The target is the transcriptional repressor SdpR.

Target sequence: MATLTKDYGKYALLMKALGDETRAKIFDMLSEGEKCACNILEEFNITQPTLSYHMKILCESGLVNSRRDGVWTKYSINKESLDTIKIFFDDINMRFGK

Starting antibody Fv, with its heavy (HC) and light (LC) chains each numbered sequentially: VH: DVQLQESGPGLVKPSQSLSLTCSVTGYSITDEGLLNWIRQFPGNKLEWMGYIDDDGDTIYNPSLKNRVSITRDTSKNQFFLKLNSVTAEDTARYYCTRETDDSHYWGQGTLVTVSA VL: DIVMTQSQKFMSTSVGDRVSITCKASQNISKVLAWYQQKPGQSPKLLIYSASKRYTGVPDRFTGSGSGTDFTLTINNMKSEDLADYFCQQQMEDNLTFGAGTKLELK

Every structure here is modeled and every binding outcome predicted, not measured.

Gain, loss or no change from mutating HC leucine 35 to serine and LC leucine 96 to proline?

Result: A predicted gain, and this candidate becomes the baseline. HC position 35 makes no lasting target contact with either side chain, while LC position 96, in CDR-L3, gives up its contact with target Pro49. Nearby, LC Tyr49 gains a hydrogen bond to the backbone of target Asn45 and takes over from HC Glu99 and LC Gln91 in packing against target Thr47. The benefit may be indirect, and neither mutation can be credited alone.

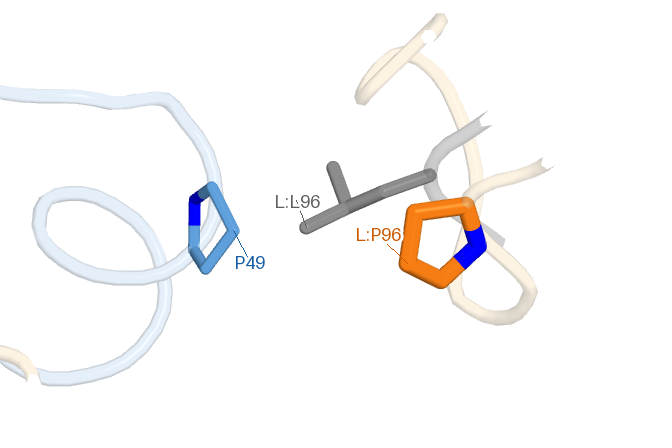
LC leucine 96 to proline near target Pro49, with the old side chain gray, the new one orange and the target blue. Each close-up shows one of several predicted models, with close polar atoms joined by dashes; a bond that most other predictions lack is treated as absent in the text.

Could HC glutamate 99 to leucine boost binding to the target?

Result: No, predicted binding stays level, and the baseline keeps glutamate. This CDR-H3 residue trades hydrogen bonds with target Thr47 and Thr50 for nonpolar contact with target Pro49. The two kinds of interaction seem to be worth about the same here.

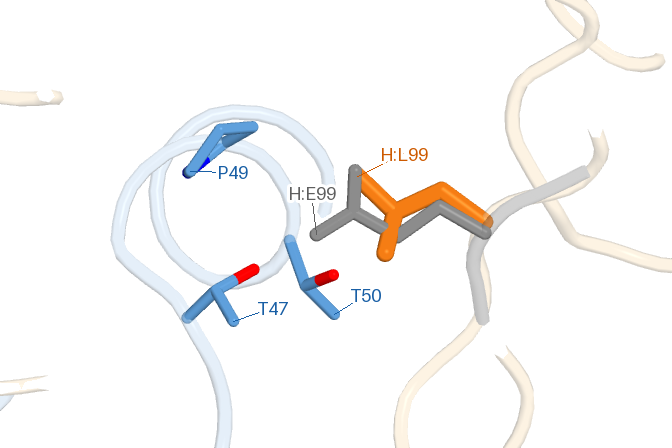
HC glutamate 99 to leucine, with target Thr47, Pro49 and Thr50.

Hypothetically, would HC leucine 34 to tyrosine make this binder worse or better?

Result: Far worse, by prediction. The CDR-H1 leucine rests against target Pro49 and Tyr53, whereas the tyrosine candidate cannot be placed reliably on the target. A longer, rigid ring may not fit the space that leucine fills.

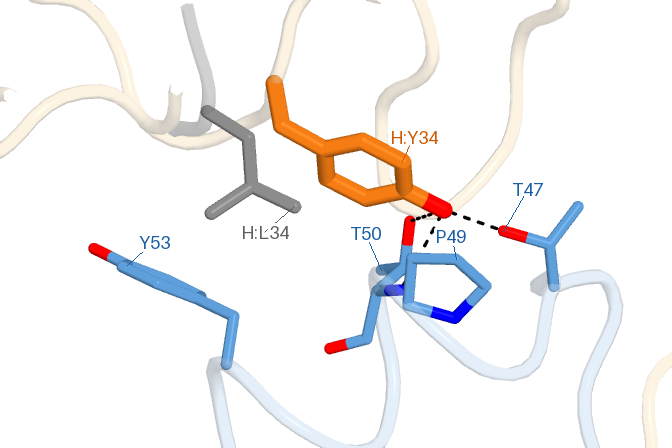
HC leucine 34 to tyrosine, with target Pro49 and Tyr53.

Is it true that LC proline 96 to phenylalanine would leave binding unaffected?

Result: No, binding is predicted to rise, and phenylalanine joins the baseline. Proline has no stable contact from this position, but phenylalanine reaches target Pro49. Aromatic faces pair well with proline rings, which probably explains the gain.

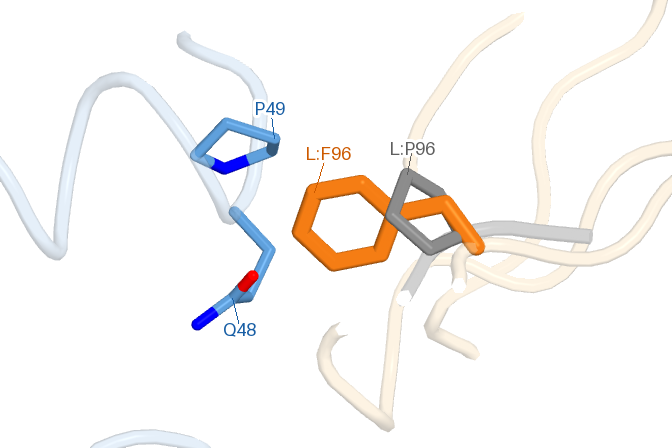
LC proline 96 to phenylalanine, with target Gln48 and Pro49.

Gain, loss or no change from HC aspartate 101 to serine?

Result: A large predicted loss. In CDR-H3, the aspartate hydrogen-bonds to target Thr22 and His54 and lies against Ile46 and His54. Serine keeps only the His54 bond, and HC Glu32 also loses its hydrogen bond to target Tyr53. These interactions apparently outweigh any relief from removing a negative charge near target Asp20.

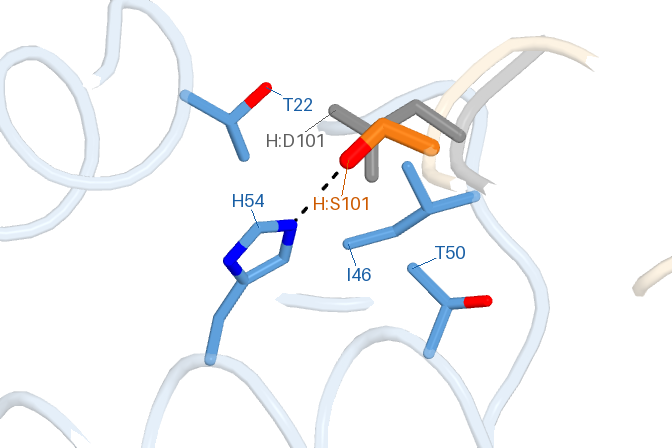
HC aspartate 101 to serine, with target Thr22, Ile46 and His54.

Could LC serine 50 to alanine strengthen binding?

Result: No, it is predicted to reduce binding. The CDR-L2 serine only grazes target Leu41 and Ile46, and alanine makes no consistent contact. Losing the hydroxyl may matter, but such faint contacts do not really explain the drop.

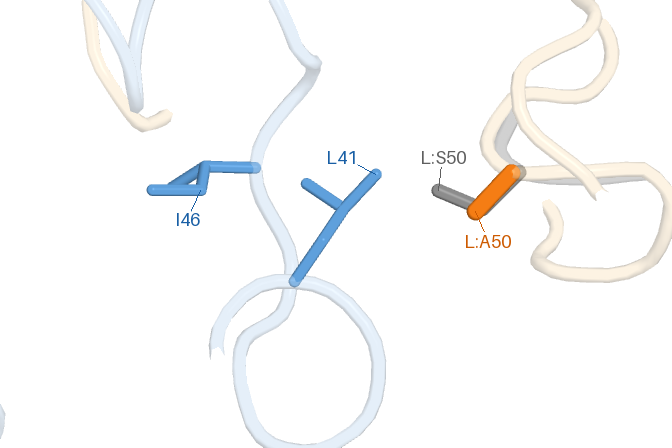
LC serine 50 to alanine, with target Leu41 and Ile46.

Would LC glutamate 93 to proline make this binder worse or better?

Result: Better in the model, so proline enters the baseline. The CDR-L3 glutamate has no steady partner, while proline sits against target Gln48. The backbone of LC Gln91 gains a hydrogen bond to that same glutamine, and LC Val32 replaces LC Ser30 against target Trp72. Proline restricts backbone motion and may hold the loop in a shape suited to this surface.

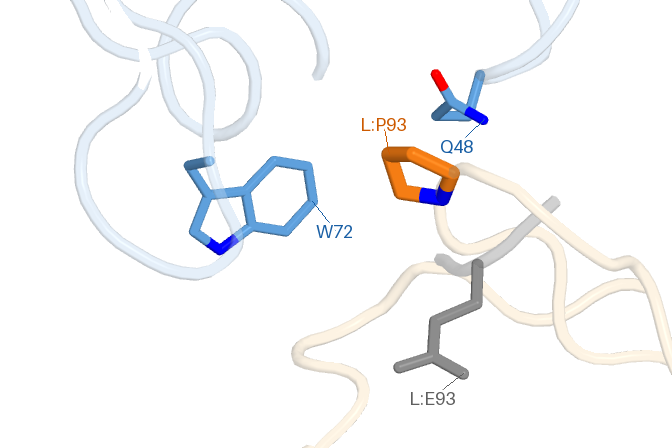
LC glutamate 93 to proline, with target Gln48 and Trp72.

Is it true that HC aspartate 101 to glutamate would leave binding unaffected?

Result: No, predicted binding drops. Glutamate preserves the charge and the hydrogen bonds to target Thr22 and His54, and still touches Ile46, but its packing shifts from His54 to Thr22. The bond between HC Glu32 and target Tyr53 disappears again. Side-chain length seems to matter here even when the chemistry is conserved.

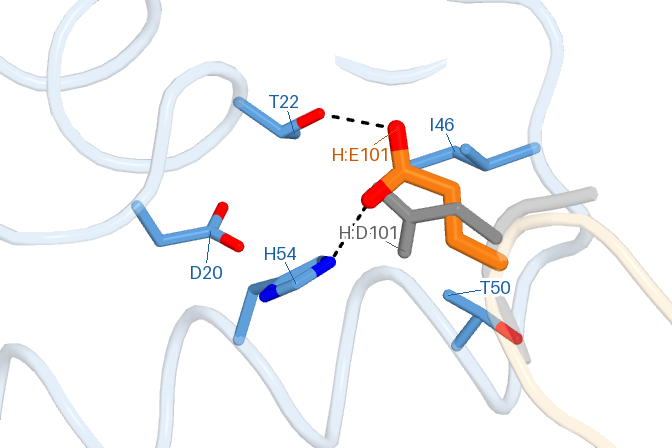
HC aspartate 101 to glutamate, with target Asp20, Thr22, Ile46 and His54.

Gain, loss or no change from HC aspartate 101 to proline together with LC lysine 53 to arginine?

Result: A large computed loss. The model finds no dependable arrangement for this complex, so its contacts are unknown. In the baseline, LC Lys53 in CDR-L2 hydrogen-bonds to the target backbone at Glu42 and Phe44. Arginine could in principle do likewise, whereas proline cannot reproduce the side-chain bonds of HC Asp101. That makes proline the likelier cause, though the pair is not separated.

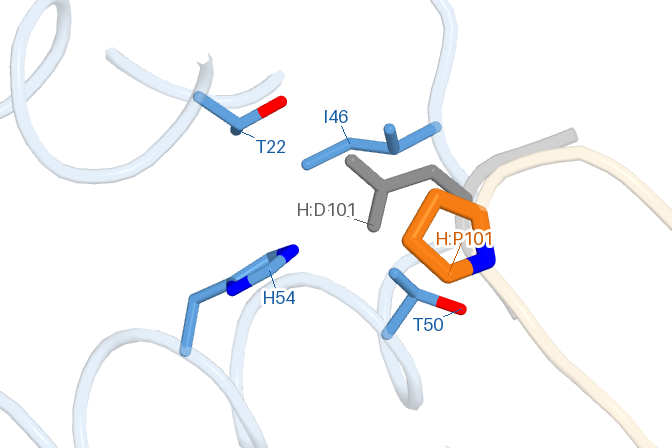
HC aspartate 101 to proline, with target Thr22, Ile46 and His54.

Could HC aspartate 55 to tryptophan plus LC methionine 92 to tyrosine boost binding?

Result: No, the pair is expected to reduce binding. HC Asp55 in CDR-H2 forms a salt bridge with target Lys56, albeit close to the like-charged Glu60. Tryptophan merely brushes target Tyr53, Lys56 and Ile57. In CDR-L3, tyrosine covers target Val71 and Trp72 as methionine does. The candidate plausibly suffers from giving up a salt bridge for little new packing.

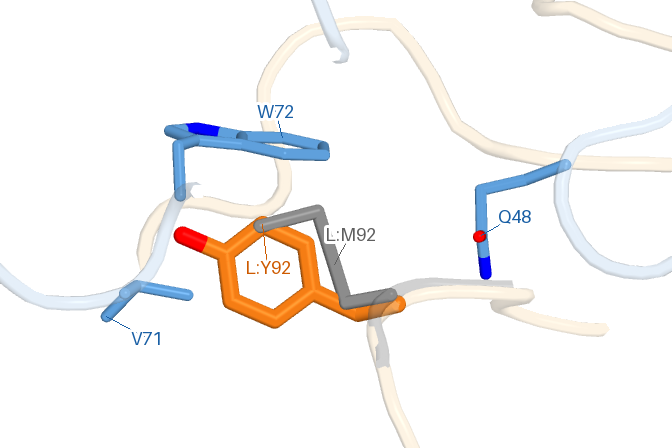
LC methionine 92 to tyrosine, with target Val71 and Trp72.

Hypothetically, would HC aspartate 54 to asparagine, LC serine 30 to arginine and LC valine 32 to phenylalanine make binding worse or better?

Result: Worse, as modeled. In CDR-H2, asparagine retains the aspartate's hydrogen bond and packing with target Tyr53. In CDR-L1, arginine lies against target Cys38 and Trp72, where serine only skims Trp72, and phenylalanine adds target Cys38 and Leu41 to valine's contacts with Gln48 and Trp72. The contacts do not account for the loss, a reminder that touching more of the target need not help.

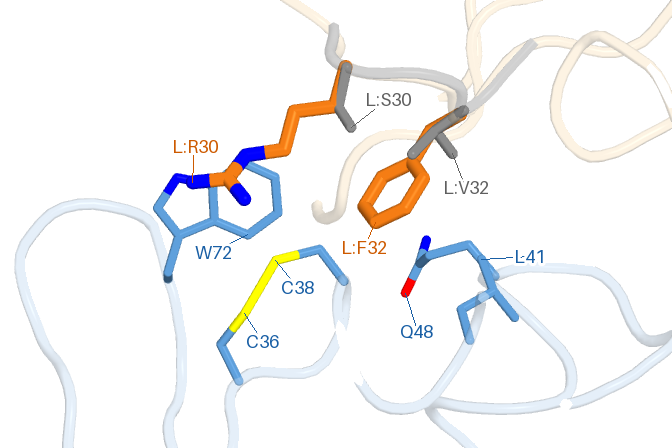
LC valine 32 to phenylalanine and serine 30 to arginine, with target Cys38, Leu41, Gln48 and Trp72.

Is it true that HC glutamate 32 to arginine would leave binding unaffected?

Result: No, predicted binding drops sharply. This CDR-H1 glutamate sits near the negative target Asp20, but it also forms a salt bridge with target Arg23 and a hydrogen bond with Tyr53. Arginine pairs with Asp20 and still leans on Tyr53, yet forfeits both of those original bonds. It may also simply exchange one repulsion for another by bringing positive charge toward Arg23.

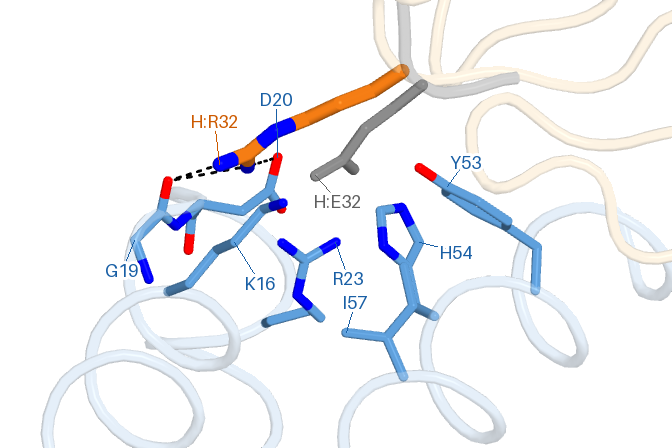
HC glutamate 32 to arginine, with target Asp20, Arg23 and Tyr53.

Gain, loss or no change from LC phenylalanine 96 to tyrosine?

Result: Essentially no predicted change, so phenylalanine stays. Both rings meet target Pro49, and the added hydroxyl finds no target partner. The ring itself appears to be what counts.

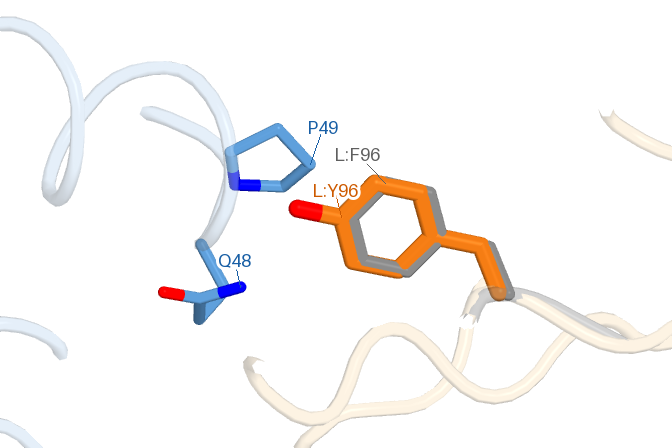
LC phenylalanine 96 to tyrosine, with target Gln48 and Pro49.

Could HC glutamate 32 to asparagine, HC glycine 33 to isoleucine and LC lysine 53 to threonine boost binding?

Result: No, they reduce computed binding. Asparagine hydrogen-bonds to target Asp20 and Tyr53 but lacks the salt bridge to Arg23. Isoleucine loses glycine's slight touch on target Tyr53. The short threonine just reaches target Asn45, without lysine's bonds to the backbone of Glu42 and Phe44. Any of these changes could contribute.

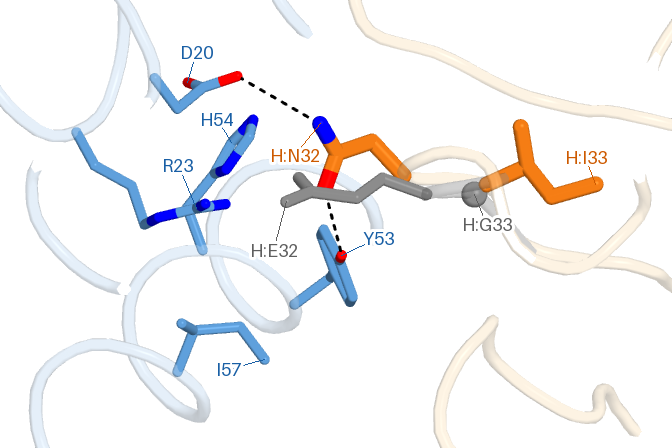
HC glutamate 32 to asparagine and glycine 33 to isoleucine, with target Asp20, Arg23 and Tyr53.

Would HC leucine 34 to valine, HC aspartate 53 to tryptophan and LC serine 50 to arginine make this binder worse or better?

Result: Much worse, the model predicts. Valine keeps target Tyr53 but no longer reaches Pro49. In CDR-H2, tryptophan spreads over target Ser52, Tyr53 and Lys56 at the cost of aspartate's salt bridge to Lys56. Arginine settles against target Leu41 and Glu42, while LC Lys53 loses its bonds to the target backbone and HC Glu99 its bond to target Thr50. Added bulk seems a poor substitute for these polar interactions, though no single mutation can be blamed.

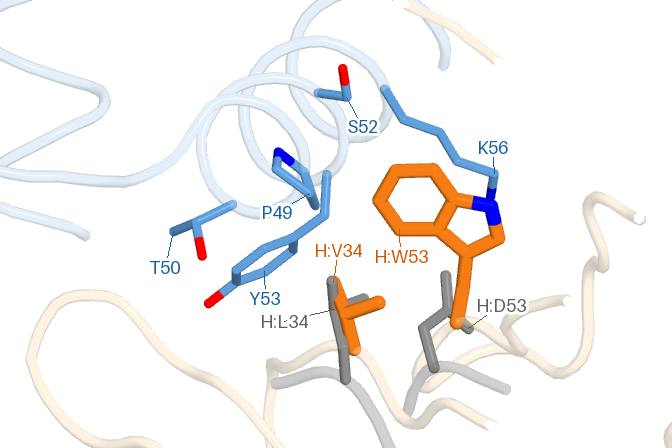
HC aspartate 53 to tryptophan and leucine 34 to valine, with target Pro49, Ser52, Tyr53 and Lys56.

Is it true that HC glutamate 99 to aspartate, LC tyrosine 49 to phenylalanine and LC glutamine 91 to tryptophan would leave binding unaffected?

Result: No, binding is expected to fall steeply. The shorter aspartate loses the hydrogen bonds to target Thr47 and Thr50. Phenylalanine, in the framework, stays against target Asn45 and Ile46 but loses the Asn45 backbone bond and the Thr47 contact. Tryptophan meets target Thr47 and Pro49, but its backbone no longer bonds to Gln48. Because leucine at HC position 99 also gives up the threonine bonds without penalty, their loss alone is unlikely to explain this outcome.

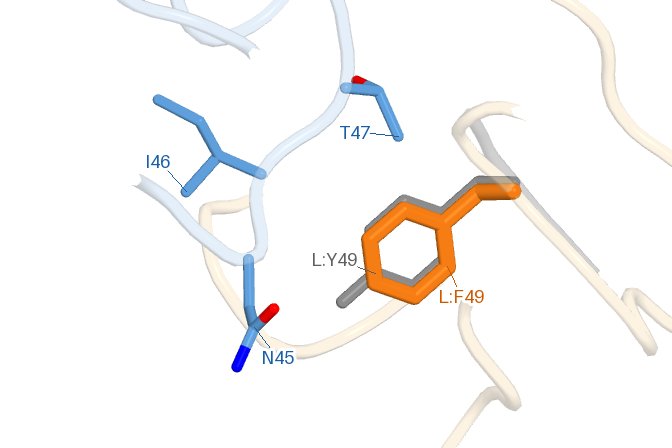
LC tyrosine 49 to phenylalanine, with target Asn45, Ile46 and Thr47.

Gain, loss or no change from HC glycine 33 to tyrosine?

Result: A large predicted loss. Where the CDR-H1 glycine hardly touches target Tyr53, tyrosine presses against Tyr53 and His54, and neighboring HC Glu32 loses its hydrogen bond to Tyr53. The loop may need glycine's small size or backbone freedom to position that neighbor.

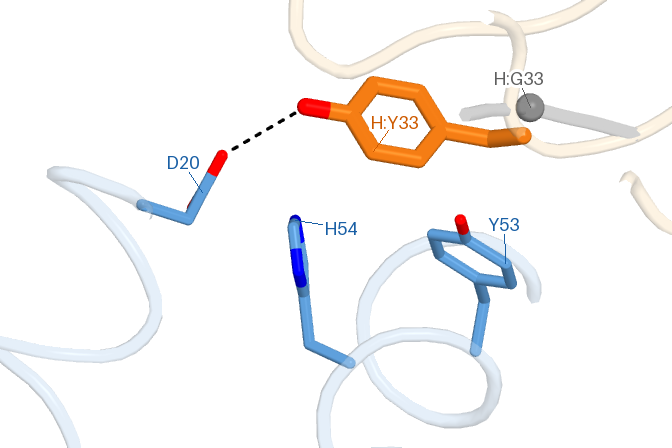
HC glycine 33 to tyrosine, with target Asp20, Tyr53 and His54.

Could LC serine 30 to aspartate, LC tyrosine 49 to phenylalanine and LC serine 50 to tyrosine boost binding?

Result: Yes, predicted binding rises, and all three enter the baseline. Aspartate turns a glancing contact with target Trp72 into a hydrogen bond. LC Tyr50 lies against target Leu41 and Glu42 and hydrogen-bonds to Glu42, which also gains a salt bridge from LC Lys31. Phenylalanine sheds the bond to the target Asn45 backbone but keeps the packing on Asn45, Ile46 and Thr47. Replacing the two marginal serines plausibly drives the gain, though neither mutation is tested alone.

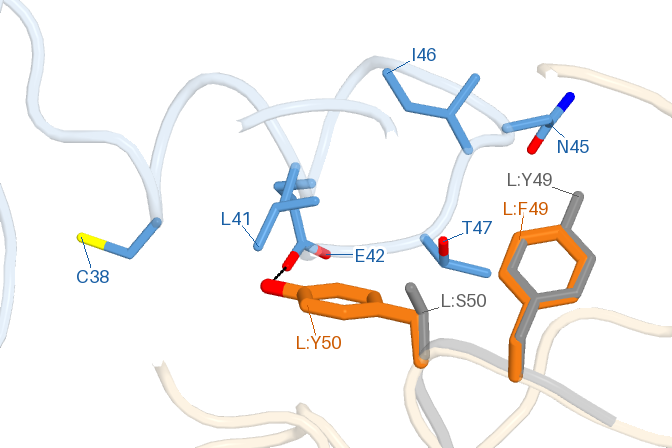
LC tyrosine 49 to phenylalanine and serine 50 to tyrosine, with target Leu41, Glu42, Asn45, Ile46 and Thr47.

This candidate is the best overall and is predicted to bind far better than the starting design. It differs from the start by HC Ser35 and LC Asp30, Phe49, Tyr50, Pro93 and Phe96.

Final sequence: VH: DVQLQESGPGLVKPSQSLSLTCSVTGYSITDEGLSNWIRQFPGNKLEWMGYIDDDGDTIYNPSLKNRVSITRDTSKNQFFLKLNSVTAEDTARYYCTRETDDSHYWGQGTLVTVSA VL: DIVMTQSQKFMSTSVGDRVSITCKASQNIDKVLAWYQQKPGQSPKLLIFYASKRYTGVPDRFTGSGSGTDFTLTINNMKSEDLADYFCQQQMPDNFTFGAGTKLELK

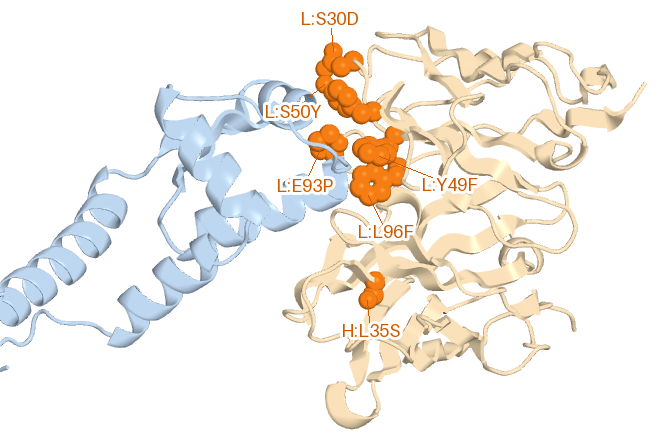
The whole final complex, with the target pale blue, the binder pale orange and side chains that differ from the start as orange spheres.

Against SdpR, the predictions favor a heavy chain with precisely placed acids. HC Asp101 bonds to target Thr22 and His54, HC Glu32 pairs with target Arg23, and HC Asp53, Asp55 and Asp57 surround target Lys56. Target Tyr53 is met by a hydrogen bond from HC Asp54 and by the medium-sized, nonpolar HC Leu34, with glycine preferred at HC position 33. HC position 99 is more forgiving, accepting glutamate or leucine.

On the light chain, they favor an aromatic ring at position 96 against target Pro49, proline at 93 against target Gln48, and the combination of Asp30, Phe49 and Tyr50 facing target Trp72 and the stretch from Leu41 to Thr47. The best design also keeps LC Lys53 bonded to the target backbone, and nonpolar LC Val32 and Met92 against target Trp72.

They disfavor replacing HC Asp101, even with glutamate, reversing the charge of HC Glu32, and putting tyrosine at HC position 33 or 34. Candidates that trade a salt bridge to target Lys56 for tryptophan also fare poorly. Overall, the predictions favor building contacts at underused light-chain positions while preserving the heavy chain's polar network.